The target is a PqqD family protein from an Acidobacteriota bacterium. Its binding site spans a set of strands with exposed hydrophobic and charged side chains, together with a neighbouring, largely nonpolar patch formed by helices.

Target sequence: MQYFIRSESVVSRVIAGETLIIPVRKGVGDLASIYSLNPVATVIWQAIQQPCHKQEIVTAIEQEFAGDRQQIEHDVDSFLDEMHSAGLIAPVEPRALGVSA

Starting minibinder, 74 residues: HNHNISLPGEYEREIDMSPDELIRLAAKAFAEAKEELKQYEGLSPEEIAEILKKFMEGQKEIIERYLAKKAKRQ

The predicted pose of the binder on its target:
Amino acid sequence: MQYFIRSESVVSRVIAGETLIIPVRKGVGDLASIYSLNPVATVIWQAIQQPCHKQEIVTAIEQEFAGDRQQIEHDVDSFLDEMHSAGLIAPVEPRALGVSA
Amino acid sequence: HNHNISLPGEYEREIDMSPDELIRLAAKAFAEAKEELKQYEGLSPEEIAEILKKFMEGQKEIIERYLAKKAKRQ
Repeated sequence: MQYFIRSESVVSRVIAGETLIIPVRKGVGDLASIYSLNPVATVIWQAIQQPCHKQEIVTAIEQEFAGDRQQIEHDVDSFLDEMHSAGLIAPVEPRALGVSA
Repeated sequence: HNHNISLPGEYEREIDMSPDELIRLAAKAFAEAKEELKQYEGLSPEEIAEILKKFMEGQKEIIERYLAKKAKRQ
């Protein structure tokens, strides 16, 4: 069971249901990189303002968009991997949530 | 570098907003991003300006896609 949260050093804004993200690293923003998220990815980004389990993310997408759940699960996995590789999200251990796991 | 991180497949979503309202909200988002960036130590005014230029270009692309999609639905 794995939870995800946004990285602390980002500036982001949502416009027309899409998201722009600017990483700020080591006191200096990365001027070479700005990330954009499409509408479905924006739903994920909004859900992980607080620690969020992958299945909750899938459910949030199902509530907003029509789609096959199994396909959504695969798309979410791919998206989360890409975001983690870019340093925009991090996994959260259940113990770090302040509750007994 | 502008990086698009998106889910494969196209999912439809209904947002109905006038062009004037969209422009006002984009201006507000830009101003808020500018104020937030000022709070990061180590960012020079020149660095903030470069970041905001890319942010504005990204907003323009999003708005243009939205308005084009809205016009087709007419």

In the starting design, a short strand near the binder's N-terminus pairs with the backbone of target I34 and S36, and the following loop runs over the helical patch. The binder's two helices cover the strand surface around target V11, R13, I15, L20 and I22.

All structures and outcomes here are computed rather than measured, so each verdict on binding is a prediction drawn from a modelled interface. Every candidate is made from, and compared with, the best design so far, called the incumbent.

## Candidate 1: I5M

The modelled interface improves with I5M, which is carried forward. On the binder's strand, methionine keeps the backbone hydrogen bond to target S36 and the packing against Y35, E82 and M83, but gives up target L37 and F79. Elsewhere, binder L7 reaches target V76 and binder L43 reaches target V24, while binder N4 loses its hydrogen bond to target S36. The benefit may come from a flexible, unbranched side chain letting the binder settle differently.

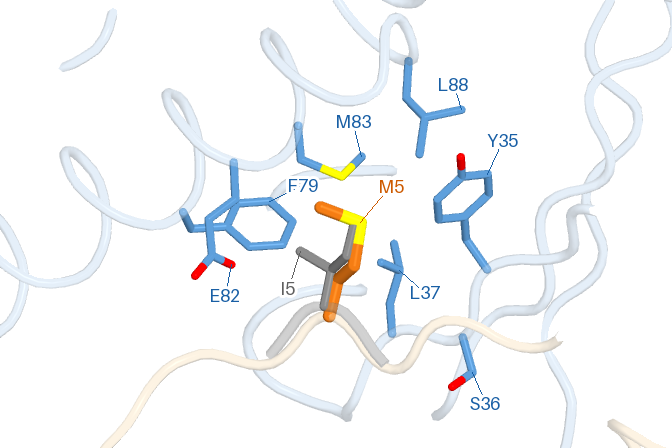
I5M beside target Y35, L37, F79, E82 and M83, with the old side chain gray, the new one orange and target residues blue. Here and below, any dashes link polar atoms that lie close in one sampled model; a bond that most other predictions lack is treated as absent in the text.

## Candidate 2: H1N

H1N is predicted to be neutral, so the incumbent stays. At the binder's N-terminus, histidine makes backbone hydrogen bonds with target A32 and I34. Asparagine retains the bond to I34 and rests against target S33, apparently an even exchange.

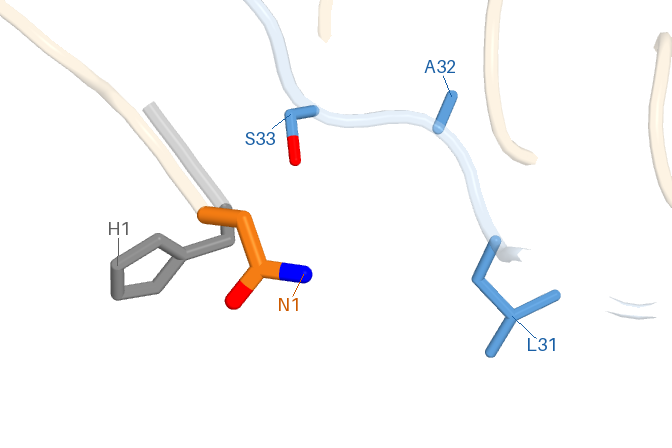
H1N with target L31, A32 and S33.

## Candidate 3: L25Q

L25Q leaves the modelled interface about as good as before and is not kept. Leucine, in the binder's first helix, has no steady partner, whereas glutamine touches target I15 and hydrogen-bonds to the backbone of target A16. Losses elsewhere may offset this: binder L7 leaves target V76, and binder I15 leaves target A16.

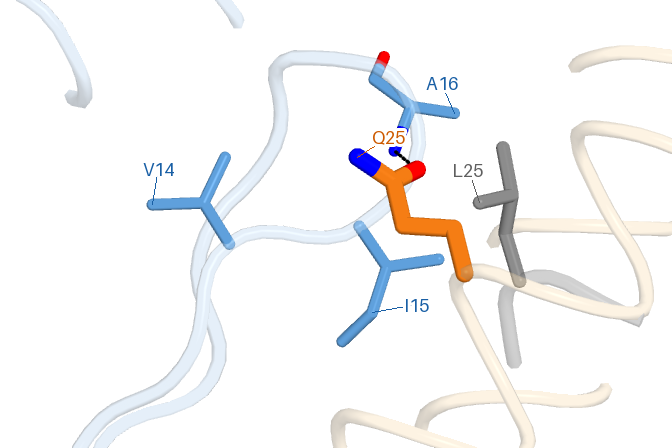
L25Q near target V14, I15 and A16.

## Candidate 4: F55S

The predicted effect of F55S is strongly negative, and the incumbent stands. From the binder's second helix, phenylalanine lies against target R13, L20 and I22, while serine only grazes the last two. An aromatic ring can cover both aliphatic side chains and the hydrocarbon stem of an arginine. A small polar residue probably leaves that surface poorly filled.

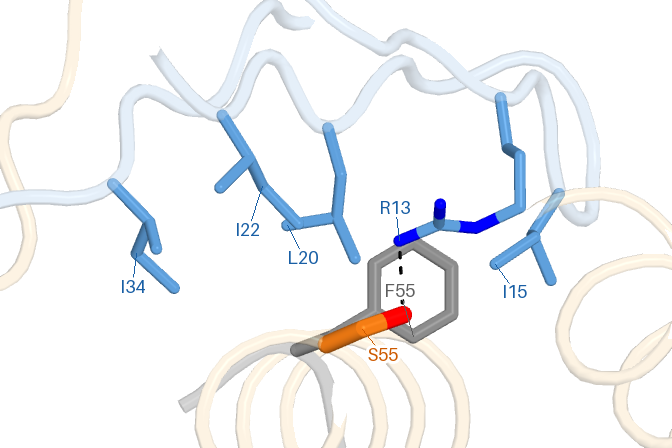
F55S among target R13, I15, L20, I22 and I34.

## Candidate 5: M5Q/E47G/I62N

M5Q/E47G/I62N is predicted to be highly deleterious and is discarded. In the incumbent, binder M5 contacts target Y35, E82 and M83, binder E47 meets target L31, and binder I62 covers target I15, E18 and L20. The mutant cannot be placed reliably on the target, so its contacts are unknown. Making two hydrophobic positions polar and putting glycine in a helix could each do harm, but their effects cannot be separated.

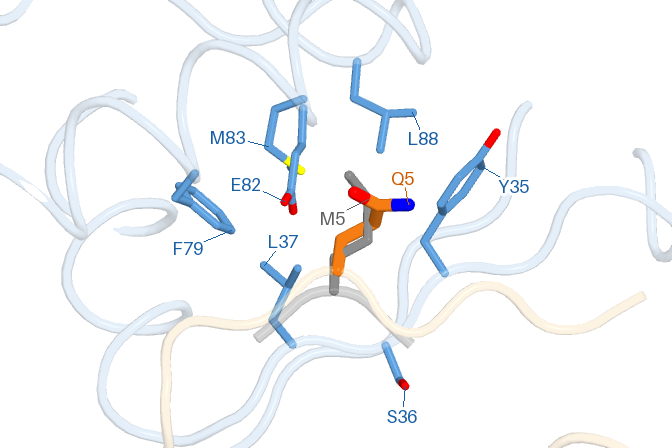
M5Q with target Y35, L37, F79, E82 and M83.

## Candidate 6: R13K/E36V/F55M

With R13K/E36V/F55M the modelled interface deteriorates sharply, and none of the mutations is kept. In the binder's loop, K13 preserves arginine's salt bridge to target E64 and its contact with target F65. Binder V36, however, loses the salt bridge to target R13 and scarcely reaches target V11. Binder M55 holds target R13 and I22 but misses L20. The two helix mutations look the likelier causes, though neither is isolated here.

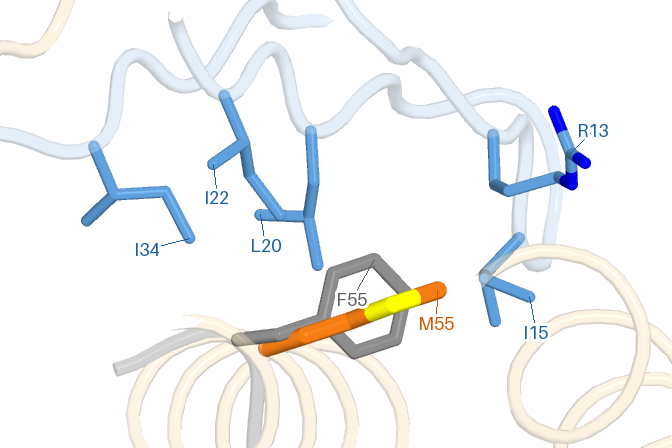
F55M among target R13, I15, L20, I22 and I34.

## Candidate 7: L22F

L22F has a negative predicted effect and is dropped. Leucine in the binder's first helix only brushes target A16, while phenylalanine sits against target I15 and A16. Contacts shift elsewhere too: some form, but those from binder L7 to target V76 and binder L43 to target V24 disappear. The larger ring may gain local packing at the expense of the overall fit.

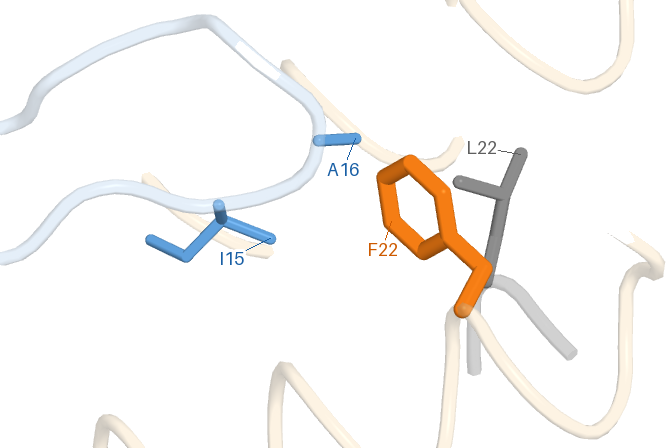
L22F next to target I15 and A16.

## Candidate 8: E47T

E47T is predicted to be beneficial, and I5M/E47T becomes the incumbent. Glutamate in the binder's second helix lies against target L31, whereas threonine has no persistent target contact. Binder L37 also moves from target V11 to target I22. Removing a charge from beside a leucine may help, but the contacts do not clearly explain the gain.

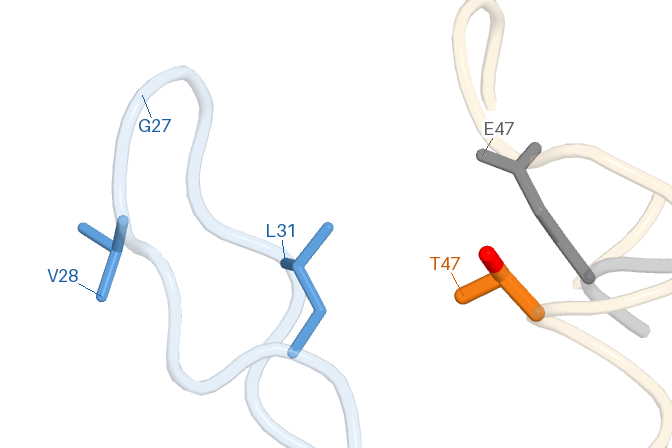
E47T with target G27, V28 and L31.

## Candidate 9: E32R

The modelled interface deteriorates greatly with E32R, so glutamate stays. Binder E32, in the first helix, forms a salt bridge with target R13, and its arginine replacement hardly touches that residue. The likely reason is electrostatic, since the mutation removes an attraction and puts like charges near each other.

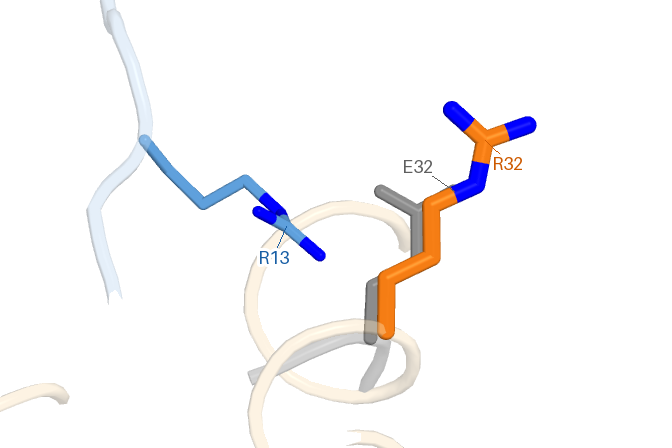
E32R and target R13.

## Candidate 10: N4Q

The predicted effect of N4Q is negligible, and it is not adopted. Both amides make only glancing contact with target S36 from the binder's strand. Lengthening the side chain by a methylene group finds no new partner.

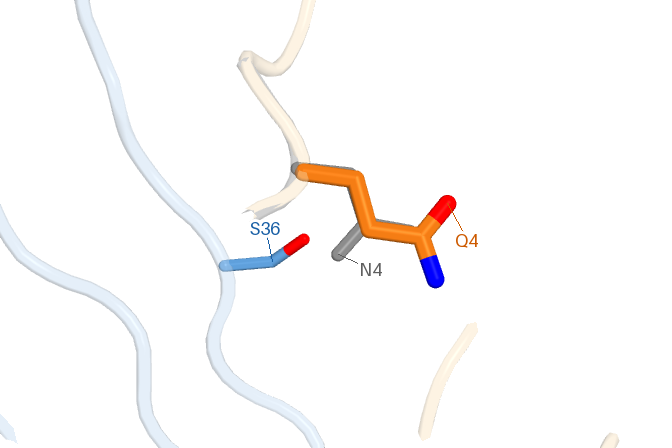
N4Q beside target S36.

## Candidate 11: N2L

N2L is predicted to be neutral, leaving the incumbent in place. Asparagine on the binder's strand contacts target I34, and leucine extends this to target S36. Touching a small polar residue may bury too little hydrophobic surface to matter.

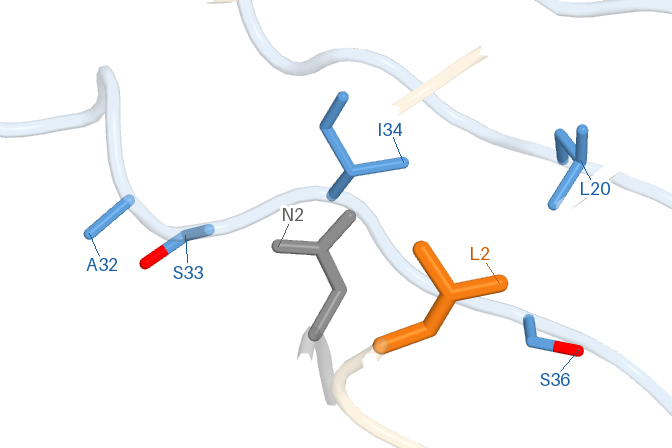
N2L with target L20, A32, S33, I34 and S36.

## Candidate 12: E36Q

For E36Q the predicted effect is negative, and the mutation is set aside. Glutamine in the binder's first helix still rests on target V11, but the salt bridge to target R13 becomes a hydrogen bond. Because the two side chains have nearly the same shape, the comparison suggests that the negative charge itself is useful.

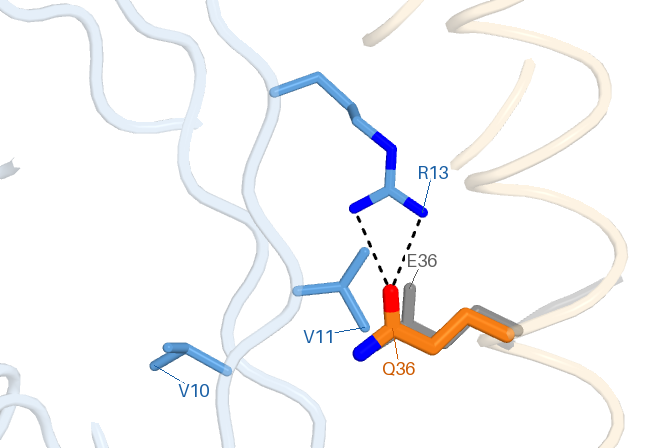
E36Q near target V10, V11 and R13.

## Candidate 13: I62Q

I62Q is predicted to be deleterious and is not kept. Isoleucine in the binder's second helix spans target I15, E18 and L20, of which glutamine retains only L20. Amid other shifts, packing on target I22, V24 and V76 is also reduced. A branched hydrocarbon seems to suit this mostly nonpolar patch better than a flexible amide.

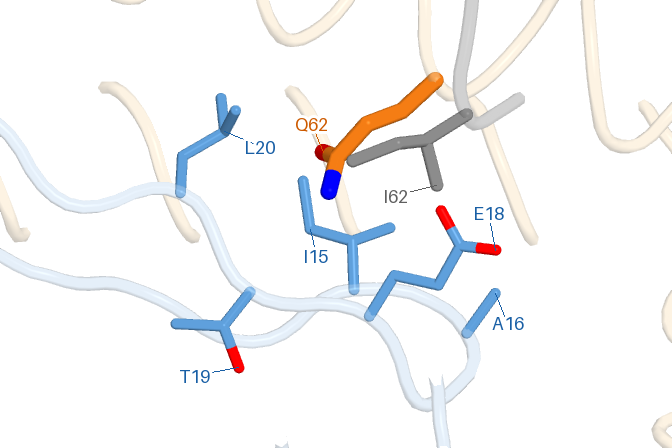
I62Q with target I15, A16, E18, T19 and L20.

## Candidate 14: F55V

F55V makes the modelled interface deteriorate severely, and phenylalanine remains. Valine reaches target I22 but loses target R13 and L20, and binder K54 no longer hydrogen-bonds to the backbone of target A32. Read alongside F55S, this suggests that hydrophobicity alone is insufficient: the position also needs the reach and breadth that the ring supplies.

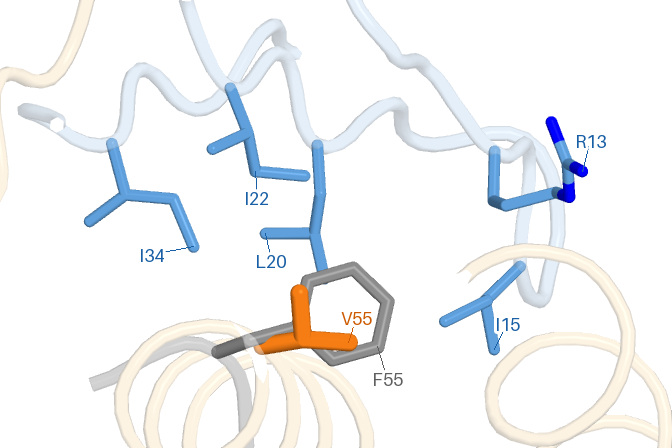
F55V among target R13, I15, L20, I22 and I34.

## Candidate 15: H3S

H3S has essentially no predicted effect, so the incumbent is unchanged. Like histidine, serine contacts target Y35 and forms backbone hydrogen bonds with target I34 and S36. Strand pairing uses main-chain atoms, which probably explains why this binder position tolerates a smaller side chain.

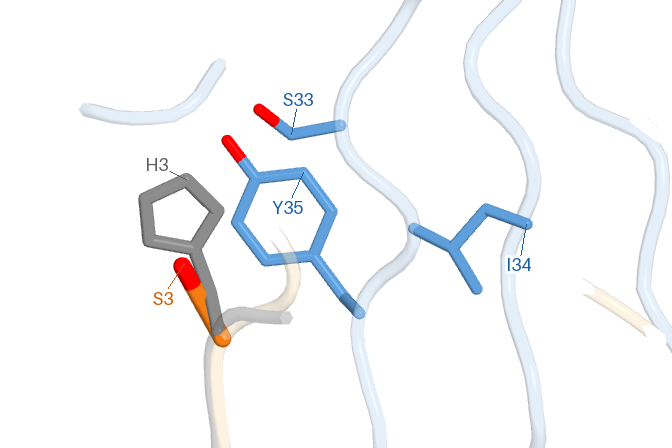
H3S alongside target S33, I34 and Y35.

## Candidate 16: H1N/M17F/K69R

The predicted effect of H1N/M17F/K69R is positive, and all three mutations join the incumbent. None of the old residues has a steady target contact in the preceding design. Now binder F17, in the loop, lies against target A16, and binder R69, in the second helix, forms a salt bridge with target E18. Binder N1 only skims target S33 and I34.

Elsewhere, binder E10 and E12 gain backbone hydrogen bonds to target A66 and E64 respectively, and binder M5 reaches target L37. H1N alone is neutral in an earlier incumbent, which points toward the added packing and charge pairing, but no single mutation can be credited.

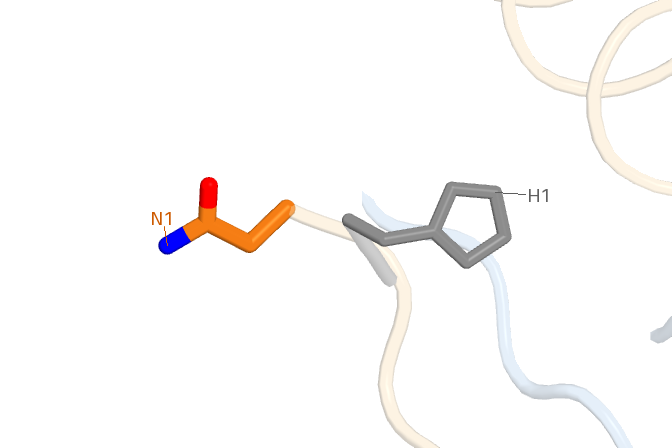
H1N, with the old binder laid onto the new pose and no target residue near enough to be drawn.

## Candidate 17: L25Q

In this incumbent, L25Q is again predicted to be neutral and is left out. Glutamine hydrogen-bonds to the backbone of target A16, where leucine has no lasting contact. Binder E32 and Q59 gain packing on target R13 and I15 respectively, while binder M5 loses target L37. The new hydrogen bond may do little more than replace bonds to water.

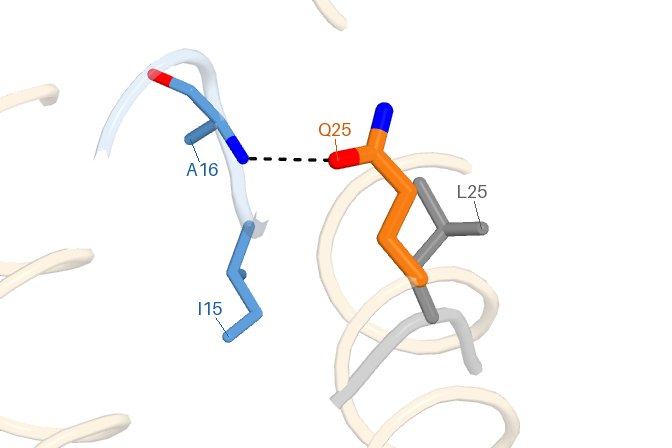
L25Q near target I15 and A16.

## Candidate 18: L7M

The modelled interface deteriorates with L7M, so leucine is retained. Either residue in this binder loop makes a backbone hydrogen bond to target N38 and nestles among target V40, A41, I44, D75, V76 and F79. These local contacts therefore do not explain the result. Further along, binder E10 loses its backbone bond to target A66, and binder E12 loses packing on target E64 and A66, suggesting that leucine's shape helps position the loop.

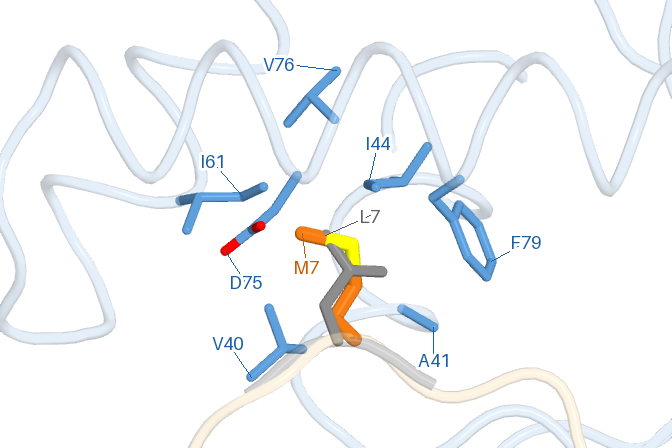
L7M among target V40, A41, I44, D75, V76 and F79.

## The resulting design

The best design overall is candidate 16, which carries H1N/I5M/M17F/E47T/K69R. Its modelled interface is much improved over the start and is predicted with confidence.

Final sequence: NNHNMSLPGEYEREIDFSPDELIRLAAKAFAEAKEELKQYEGLSPETIAEILKKFMEGQKEIIERYLARKAKRQ

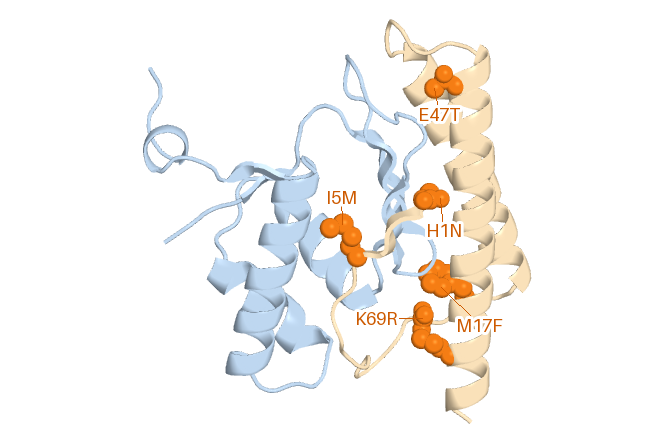
The whole final complex, with the target pale blue, the binder pale orange and side chains that differ from the start as orange spheres.

## What the target wants from a binder

Around target R13, the predictions favor acidic residues at binder positions 32 and 36 and a broad hydrophobic side chain at 55. Phenylalanine is the best of those tried there, also covering target L20 and I22. Nearby, they favor isoleucine at binder 62 over target I15 and L20. The best design also pairs binder R65 and R69 with target E18 and sets binder F17 on target A16, although their separate contributions are untested.

Along target I34 and S36, the favored binder keeps its backbone strand pairing, with methionine at position 5 and leucine at 7 reaching the target's helical patch. Threonine is preferred to glutamate at binder 47, and the single substitutions tried at binder positions 1 to 4 and 25 make little difference.

The predictions argue against reversing the binder's charge at 32 or removing it at 36, shrinking 55, making 62 polar, placing phenylalanine at 22, or exchanging leucine for methionine at 7.